# A Minibinder Against GarA, Mutant by Mutant

An isoleucine, a greasy side chain among charged neighbours, marked the helical part of the binding site on GarA, the glycogen accumulation regulator of Actinomycetota. The starting design was a 93-residue minibinder. All structures and binding effects described here came from prediction, and none was measured.

Target sequence: MSICRSCGHLNQAGANYCSSCGDAMHHSDEVTGTLASVEPVYELGDDLIASLIEGAKNGSALTIVQGGPSAGTSFNLEKDRTSLGRHPASDIFLDDVTVSRRHAEIVREGDEYTISDVGSLNGTYVNHKRSDFEVLKSGDEVQIGKYKLLFLIVTKD

Starting binder sequence: SDWTLIRDRVFIDKDGIVYVLPILRDDNGRPSIHLIRVPGIYKDNTLIVRFRIEVDGKRYRYTLTLPVEDLKKTKNGYYKAKNRPEIVKLKPQ

Here is the predicted structure of the unmutated complex.
């Protein structure tokens, strides 16, 4: 039996990932440095920013910033409920085997957006932390399978 | 917590609409990224951009100015200012 360092869940001996939170159970080289050296994960290039602007012209959007040839694709979050998954009927269709058919859902209530994992195999991550439920803030990074998406709220001043 | 403006990126799209992408950090290093559509004011070959940011229930105001000649056209047909790594501690309104 081994205890997950991130959430305290008791896992089977030899587990590679925590069955509760999805964190790795063995952290080889995890003591290389402190969090004081953590920097933004990615550089925003001109093409990606142009995609963010086009995708978010009518409000909040998710834009794929990493995930192979789909990088730069933006999804406007106009619906009260937006599904994400590998199923072709998903509102945000992420066609990769690392994505569950029904993976996650974003719910809008007024100006607040919440992402929920809906029983995915690989989990849903917000800012590198596995989350079953998270209120999204502008600038949050969402990871679903191999895809990393940036959540942005566009305001008009 | 106090917020510091780490970076602002200015973009002008094909329709002439001005966008600012401010990147903030608080005293603990927590990031906040915003995309704001703003009215641009052109005066004397200068673009003046004023914008407001709401973070942690507090509102902040910032004004930046840049010469129009610092705007360069990208291959996508947008105009952008050079990256201006000006670090500014924000004052609440």
């Amino acid at each position: 039996m081994s205890i997950c360092r991130s959430c305290g869940h008791l896992n089977q001996a030899g587990a590679n990932y925590c069955s509760s939170c999805g964190d790795a159970m063995h952290h080889s080289d995890e003591v290389t440095g402190t969090l004081a050296s953590v920097e933004p994960v990615y550089e925003l290039g001109d093409d990606l920013i142009a995609s963010l602007i086009e995708g978010a012209k009518n409000g909040s959007a998710l834009t794929i910033v990493q995930g192979g040839p789909s990088a730069g694709t933006s999804f406007n979050l106009e619906k009260d409920r937006t599904s994400l998954g590998r199923h072709p009927a998903s509102d945000i269709f992420l066609d990769d085997v690392t994505v569950s058919r029904r993976h996650a859902e974003i719910v809008r209530e007024g100006d607040e957006y919440t992402i929920s994992d809906v029983g995915s195999l690989n989990g849903t991550y917000v800012n590198h932390k596995r989350s079953d439920f998270e209120v999204l803030k502008s600038g949050d990074e969402v990871q679903i399978g191999k895809y990393k998406l940036l959540f942005l709220i566009v305001t008009k001043d | 917590s106090d917020w510091t403006l780490i970076r602002d990126r200015v973009f002008i799209d094909k329709d002439g609409i001005v966008y600012v992408l401010p990147i903030l950090r608080d005293d603990n290093g927590r990031p906040s990224i915003h995309l704001i559509r703003v009215p641009g004011i052109y005066k004397d070959n200068t673009l003046i951009v004023r914008f407001r940011i709401e973070v942690d229930g507090k509102r902040y105001r910032y004004t930046l100015t840049l010469p129009v000649e610092d705007l360069k056209k990208t291959k996508n047909g947008y105009y952008k200012a050079k990256n201006r790594p000006e670090i500014v501690k924000l004052k609440p309104q």

That isoleucine was target I53. The binder laid strands and loops against its helix and paired with the backbone of the target's C-terminal tail, T155 to D157. Every mutation was in the binder, and each mutant was made from, and compared with, the best design so far.

## 1. F11A+R37N

F11, in the binder's first strand, rested on target I49 and I53, while R37, in the fourth, formed backbone hydrogen bonds with target T155 and D157. Predicted binding was essentially unchanged, and the starting design was kept. A11 only grazed I53, but N37 preserved the backbone pairing, which needs no particular side chain. The phenyl ring apparently was dispensable in this combination.

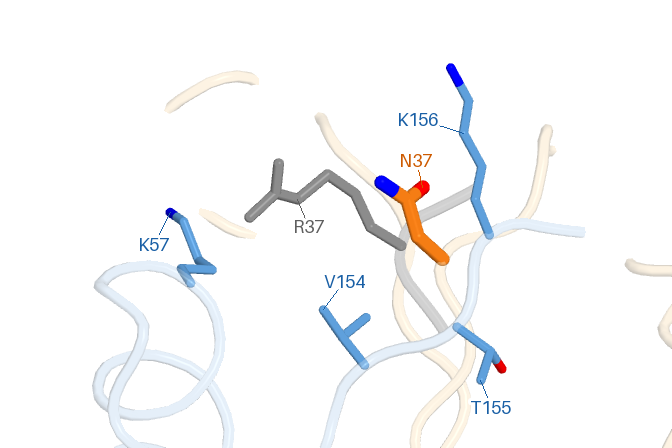
R37N near target K57, V154, T155 and K156, with the old side chain gray, the new one orange and the target's residues blue. Here and below, any dashes link polar atoms that lie close in one sampled model; the text counts only contacts that most of the models share.

## 2. Y19E+L35Q

Y19, in the second strand, lay against target I53. The loop residue L35 touched target I53, L152 and V154 and paired with the backbone of T155. The mutant was predicted to impair binding severely. No reliable pose emerged, so any explanation is tentative, but both mutations brought polar groups to a hydrophobic surface with little to replace their lost water.

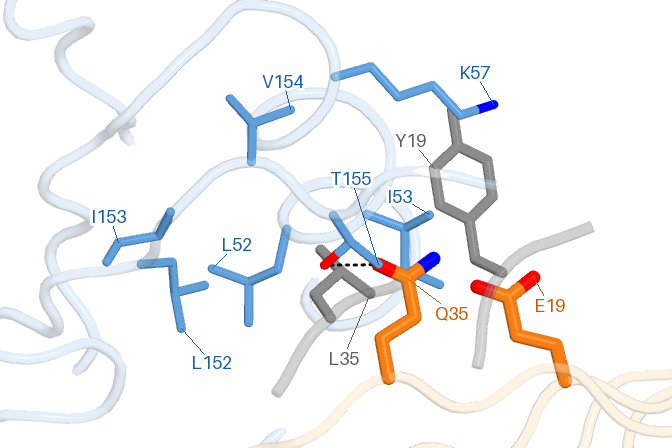
Y19E+L35Q near target L52, I53, K57, L152 and V154.

## 3. L21I+I33Q

L21, in the second strand, contacted target L44, and I33, in the third, brushed target Y42, S138, G139 and L152. Predicted binding was reduced, and the complex could not be placed with confidence. Either the altered branching at 21 or the polar amide at 33 may have disturbed the nonpolar packing.

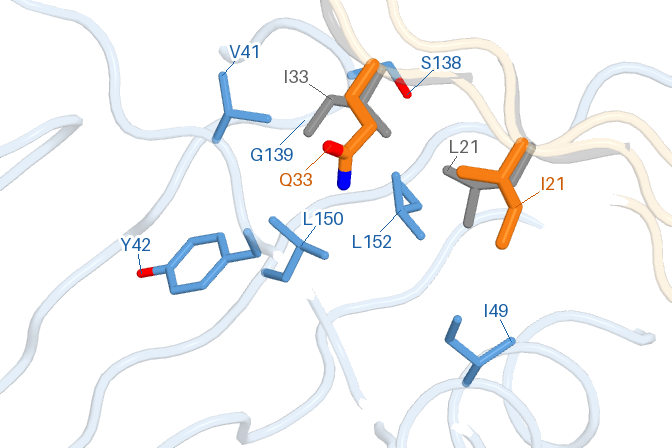
L21I+I33Q near target Y42, I49, G139, L150 and L152.

## 4. L35R+Y78S

L35 sat against target I53, L152 and V154. Y78, in the ninth strand, covered target A50 and I53 and hydrogen-bonded to E54. Predicted binding was greatly reduced, again without a dependable pose. A charge at 35 would suit the greasy patch poorly, and serine is probably too short for either of the tyrosine's roles.

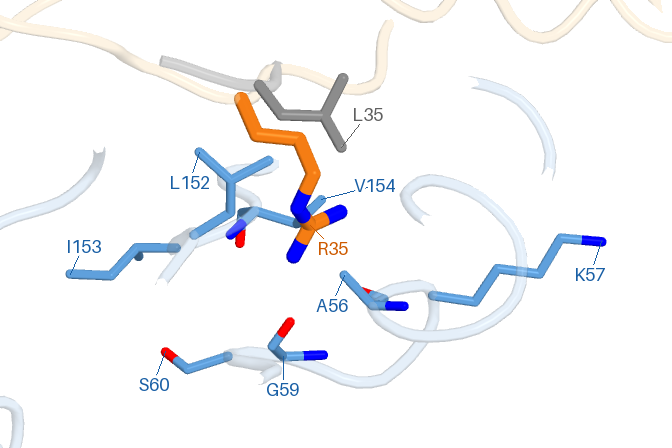
L35R laid onto the earlier design's pose, near target A56, K57, L152 and V154.

## 5. F51W+R84E

F51, in the sixth strand, only skimmed target D157, and the loop residue R84 had no lasting target contact. Together the mutations were predicted to improve binding greatly, and this became the best design so far. W51 still just skimmed D157 and E84 made no steady contact, so the contacts did not explain the gain. An effect on the binder's own fold or charge was possible.

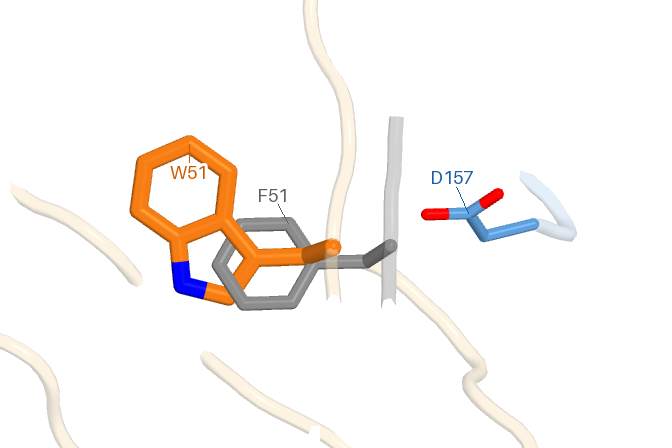
F51W beside target D157.

## 6. I6E+R7S

In the first strand, I6 made no steady target contact, whereas R7 formed a salt bridge with target E43. The pair was predicted to impair binding. Neither new residue engaged the target, and although L35 gained a hydrogen bond to target T155, Y78 left target I53 and F11 left target D46. Losing the salt bridge plausibly loosened this edge.

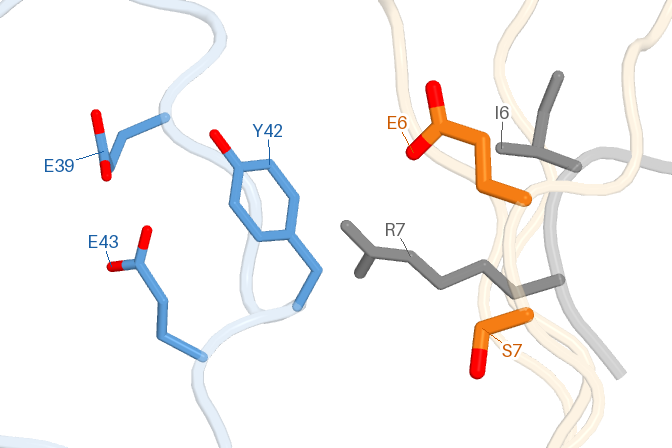
I6E+R7S near target E39, Y42 and E43.

## 7. I6E+N76S

I6 lay clear of the target, and N76, in a loop, hydrogen-bonded to target D47. Predicted binding was reduced. S76 lost that bond, perhaps for lack of reach, and E6 found no partner. The pose shifted, with L21 replacing Y19 on target I53 and R9 losing its hydrogen bond to target L44.

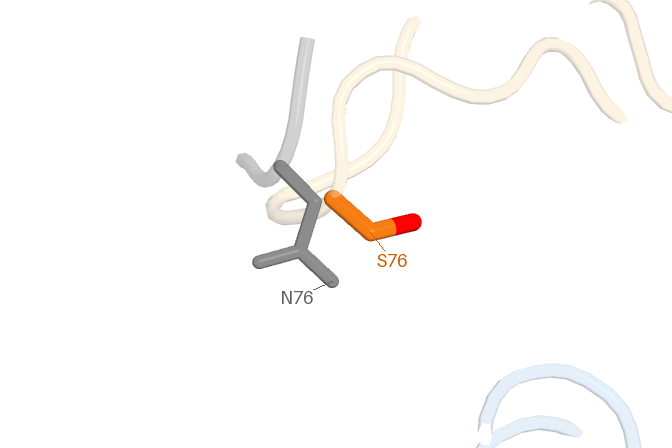
N76S with the old binder laid onto the new pose and no target residue close enough to be drawn.

## 8. I23A+P31N

I23, in the second strand, grazed target V41, while P31, in the third, rested on target P40. This mutant was predicted to impair binding. A23 reached target Y42 and N31 hydrogen-bonded to target E39, but R9 lost its salt bridge with target D46, and F11 its contact there. The new peripheral contacts apparently did not repay those losses.

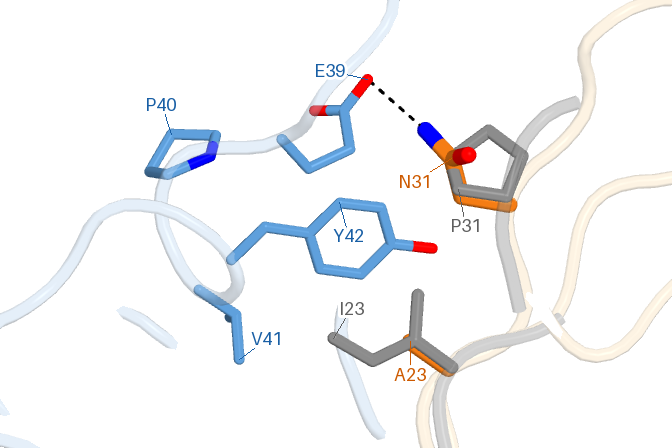
I23A+P31N near target E39, P40, V41 and Y42.

## 9. R9W+R52K

R9, in the first strand, bridged to target D46, hydrogen-bonded to the backbone of L44 and lay on I49. R52, in the sixth, held target D157 by a salt bridge and a backbone hydrogen bond. Predicted binding was reduced. In a shifted pose, W9 kept only I49 and K52 merely touched D157. Losing salt bridges to both aspartates was a likely cause.

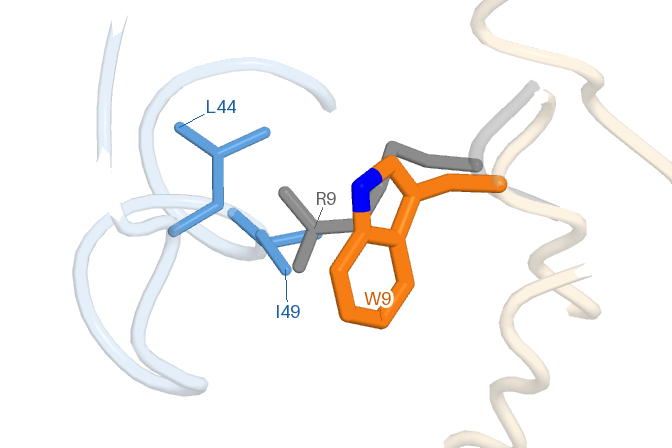
R9W near target L44 and I49, with the old binder laid onto the new pose.

## 10. R37Y+K80Y

R37 paired with the target's tail and leaned on its K156, while K80, in the ninth strand, formed a salt bridge with target D46. The two tyrosines were predicted to impair binding. Y37 preserved the pairing, but Y80 lost contact. As the pose moved, Y79 reached D46 and R9 let go of it, probably leaving that carboxylate short of positive partners.

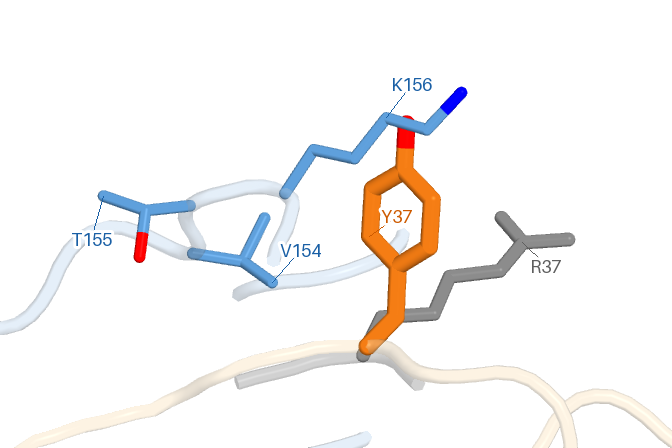
R37Y near target V154, T155 and K156.

## 11. D15E+R25F

The loop residue D15 had no steady target contact, and R25, in the second strand, lightly touched target V38, E39 and P40. Predicted binding was sharply reduced. E15 stayed clear and F25 only brushed target P40 and Y42, yet the pose shifted, pulling F11 off target D46 and I49, and Y78 off target I53. The local contacts did not account for so large an effect.

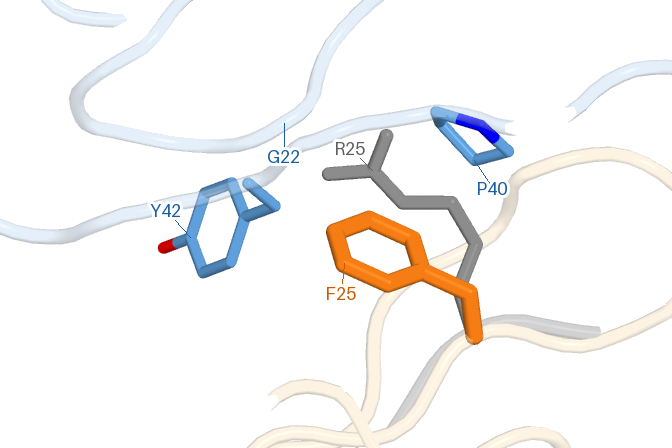
R25F near target G22, P40 and Y42, with the old binder laid onto the new pose.

## 12. F11P+V38H

F11 now lay across target D46, I49 and I53, and V38, in the fourth strand, grazed target D157. The mutant was predicted to impair binding greatly. P11 kept I49 and I53, and H38 settled against D157, but R37 lost its backbone bond to that residue. Proline, lacking an amide hydrogen, may have distorted the first strand, while histidine may have disturbed the tail pairing.

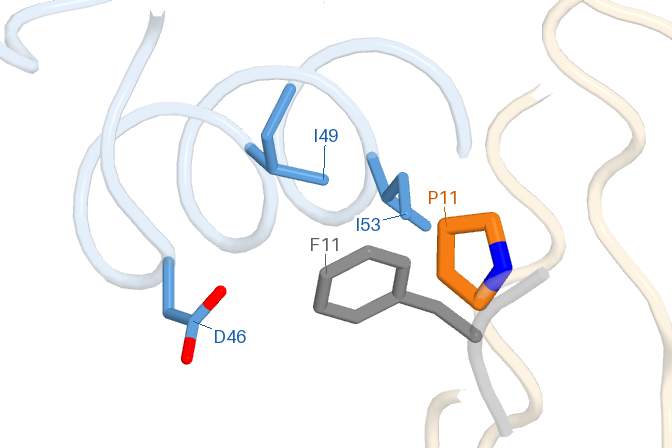
F11P near target D46, I49 and I53.

## 13. R37K+W51F

R37 paired with target T155 and D157 and touched K156, while W51 skimmed D157. Predicted binding was reduced. K37 kept the pairing but put its charge near K156, a possible repulsion, and F51 behaved like the tryptophan. The result was compatible with W51 having helped in mutant 5, though it did not isolate that position.

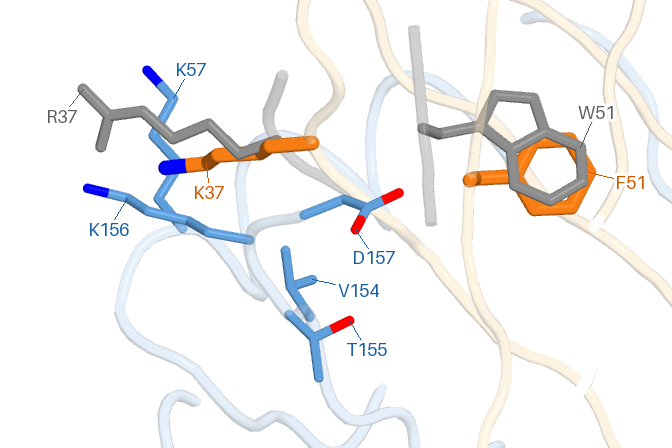
R37K+W51F near target K57, T155, K156 and D157.

## 14. Y19L+R37H

Y19 now spanned target I53, K57 and V154, and R37 ran along the target's tail. A large reduction in predicted binding followed. H37 retained the arginine's contacts, whereas L19 reached only I53, and F11 slipped off target D46. This suggested that hydrophobicity alone was insufficient at 19, where a broad ring covered more surface, although H37 may have contributed.

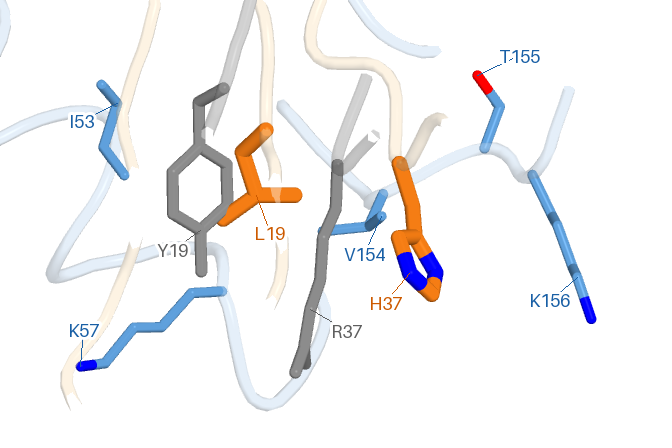
Y19L+R37H near target I53, K57, V154, T155 and K156.

## 15. F11W+R25K

F11 covered target D46, I49 and I53, and R25 lay loosely by target V38, E39 and P40. The combination was predicted to impair binding. W11 touched the same residues as before and K25 met target Y42, but Y78 lost target A50. The larger ring may have crowded the helix without finding new partners.

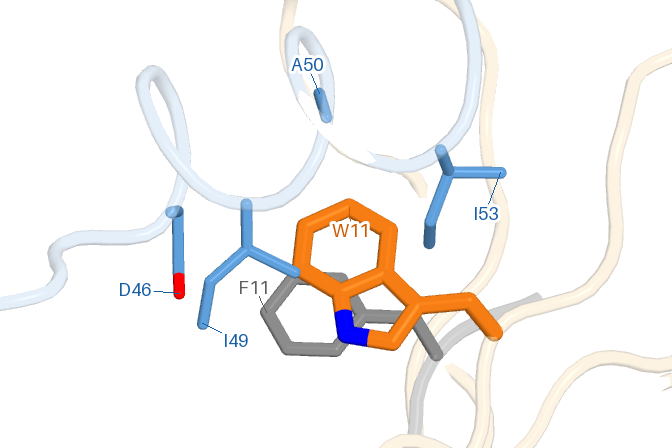
F11W near target D46, I49, A50 and I53.

## 16. I23L+L35A

I23 grazed target V41, and L35 contacted target I53, L152 and V154. Predicted binding was reduced. L23 reached target Y42, and A35 retained L152, V154 and the backbone pairing with target T155 but fell short of I53. R9 also lost its salt bridge to target D46. As in mutants 2 and 4, position 35 seemed to need a sizeable nonpolar side chain.

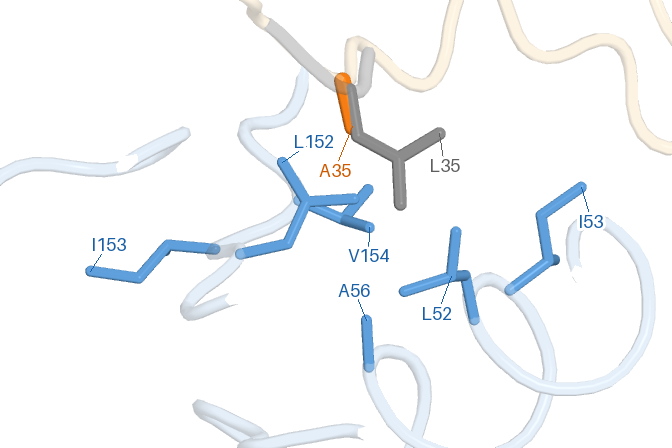
L35A near target I53, A56, L152 and V154.

## 17. F11I+R50Y

F11 rested on target D46, I49 and I53, while R50, in the sixth strand, was in marginal contact with target D157. These mutations were predicted to impair binding. The pose shifted, I11 kept I49 and I53 but not D46, and Y50 remained marginal. Removing a positive charge near D157 may have mattered, but the contacts gave no clear cause.

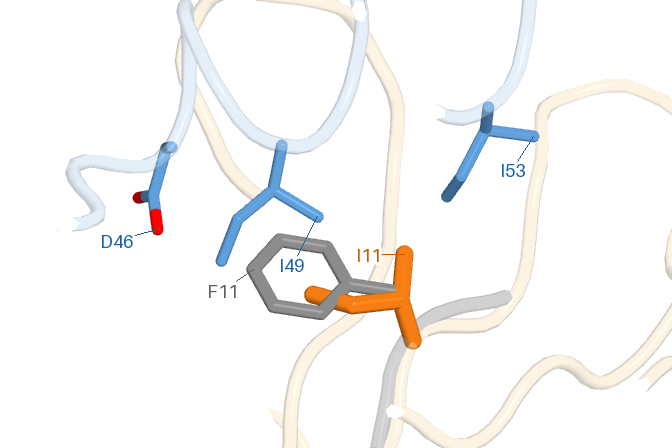
F11I near target D46, I49 and I53.

## 18. I6E+F11R

I6 was out of contact with the target, and F11 lay over target D46, I49 and I53. Predicted binding was improved, making this the best design so far. R11 kept the contacts with I49 and I53 and formed a salt bridge with D46. In the shifted pose, R9 released D46 and target L44, while L21 gained target L52 and I53, and I23 gained L44.

Arginine likely suited this mixed surface, offering an aliphatic stem to the isoleucines and a charged tip to the aspartate. E6 made no steady contact and had appeared in mutants 6 and 7, so R11 was the more plausible contributor, though it was never tested alone.

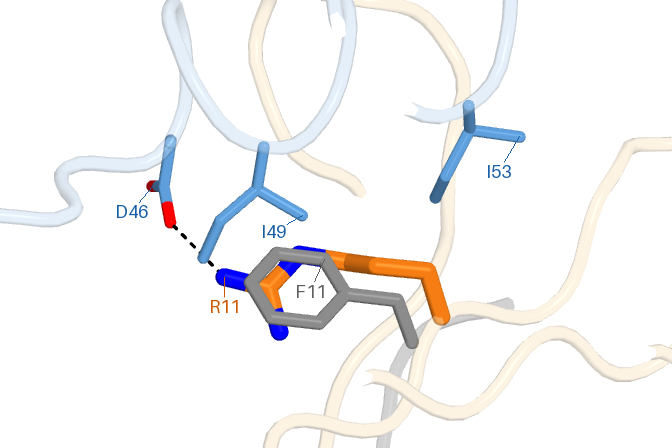
F11R near target D46, I49 and I53.

## What the target wants from a binder

Mutant 18 was the best design overall. It carried F51W+R84E and I6E+F11R, had a confidently modelled interface, and was predicted to bind far better than the starting design.

Final binder sequence: SDWTLERDRVRIDKDGIVYVLPILRDDNGRPSIHLIRVPGIYKDNTLIVRWRIEVDGKRYRYTLTLPVEDLKKTKNGYYKAKNEPEIVKLKPQ

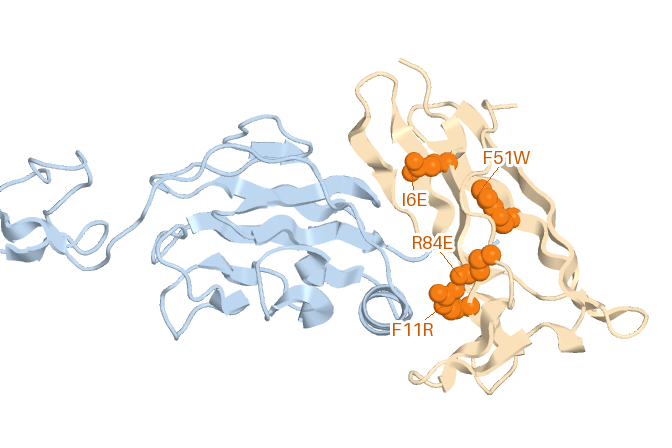
The final complex, with the target pale blue, the binder pale orange and the side chains that differ from the start as orange spheres.

Because mutations came in pairs, single-position preferences remained inferences. The predictions favored broad nonpolar coverage of target I53, supplied by binder Y19, L21, L35, Y78 and the stem of R11. Aromatic rings at 19 and 78 and leucine at 35 appeared especially suitable, while I23 and I33 extended the coverage to target L44.

Around this core, the predictions favored positive or hydrogen-bonding partners for the target's acids: R11 and K80 for D46, K75 and N76 for D47, Y78 for E54, and R52 for D157. Binder positions 35 and 37 held the target's tail through their backbones, a pairing that survived several side chains at 37. W51 and E84 were worth keeping together, despite their unexplained benefit and the closeness of E84 to the like-charged target D46.

The predictions disfavored polar or small residues in the hydrophobic core, proline in the first strand, and removal of the acids' partners without replacement. New contacts at the rim generally did not compensate for a loosened hold on the target's helix.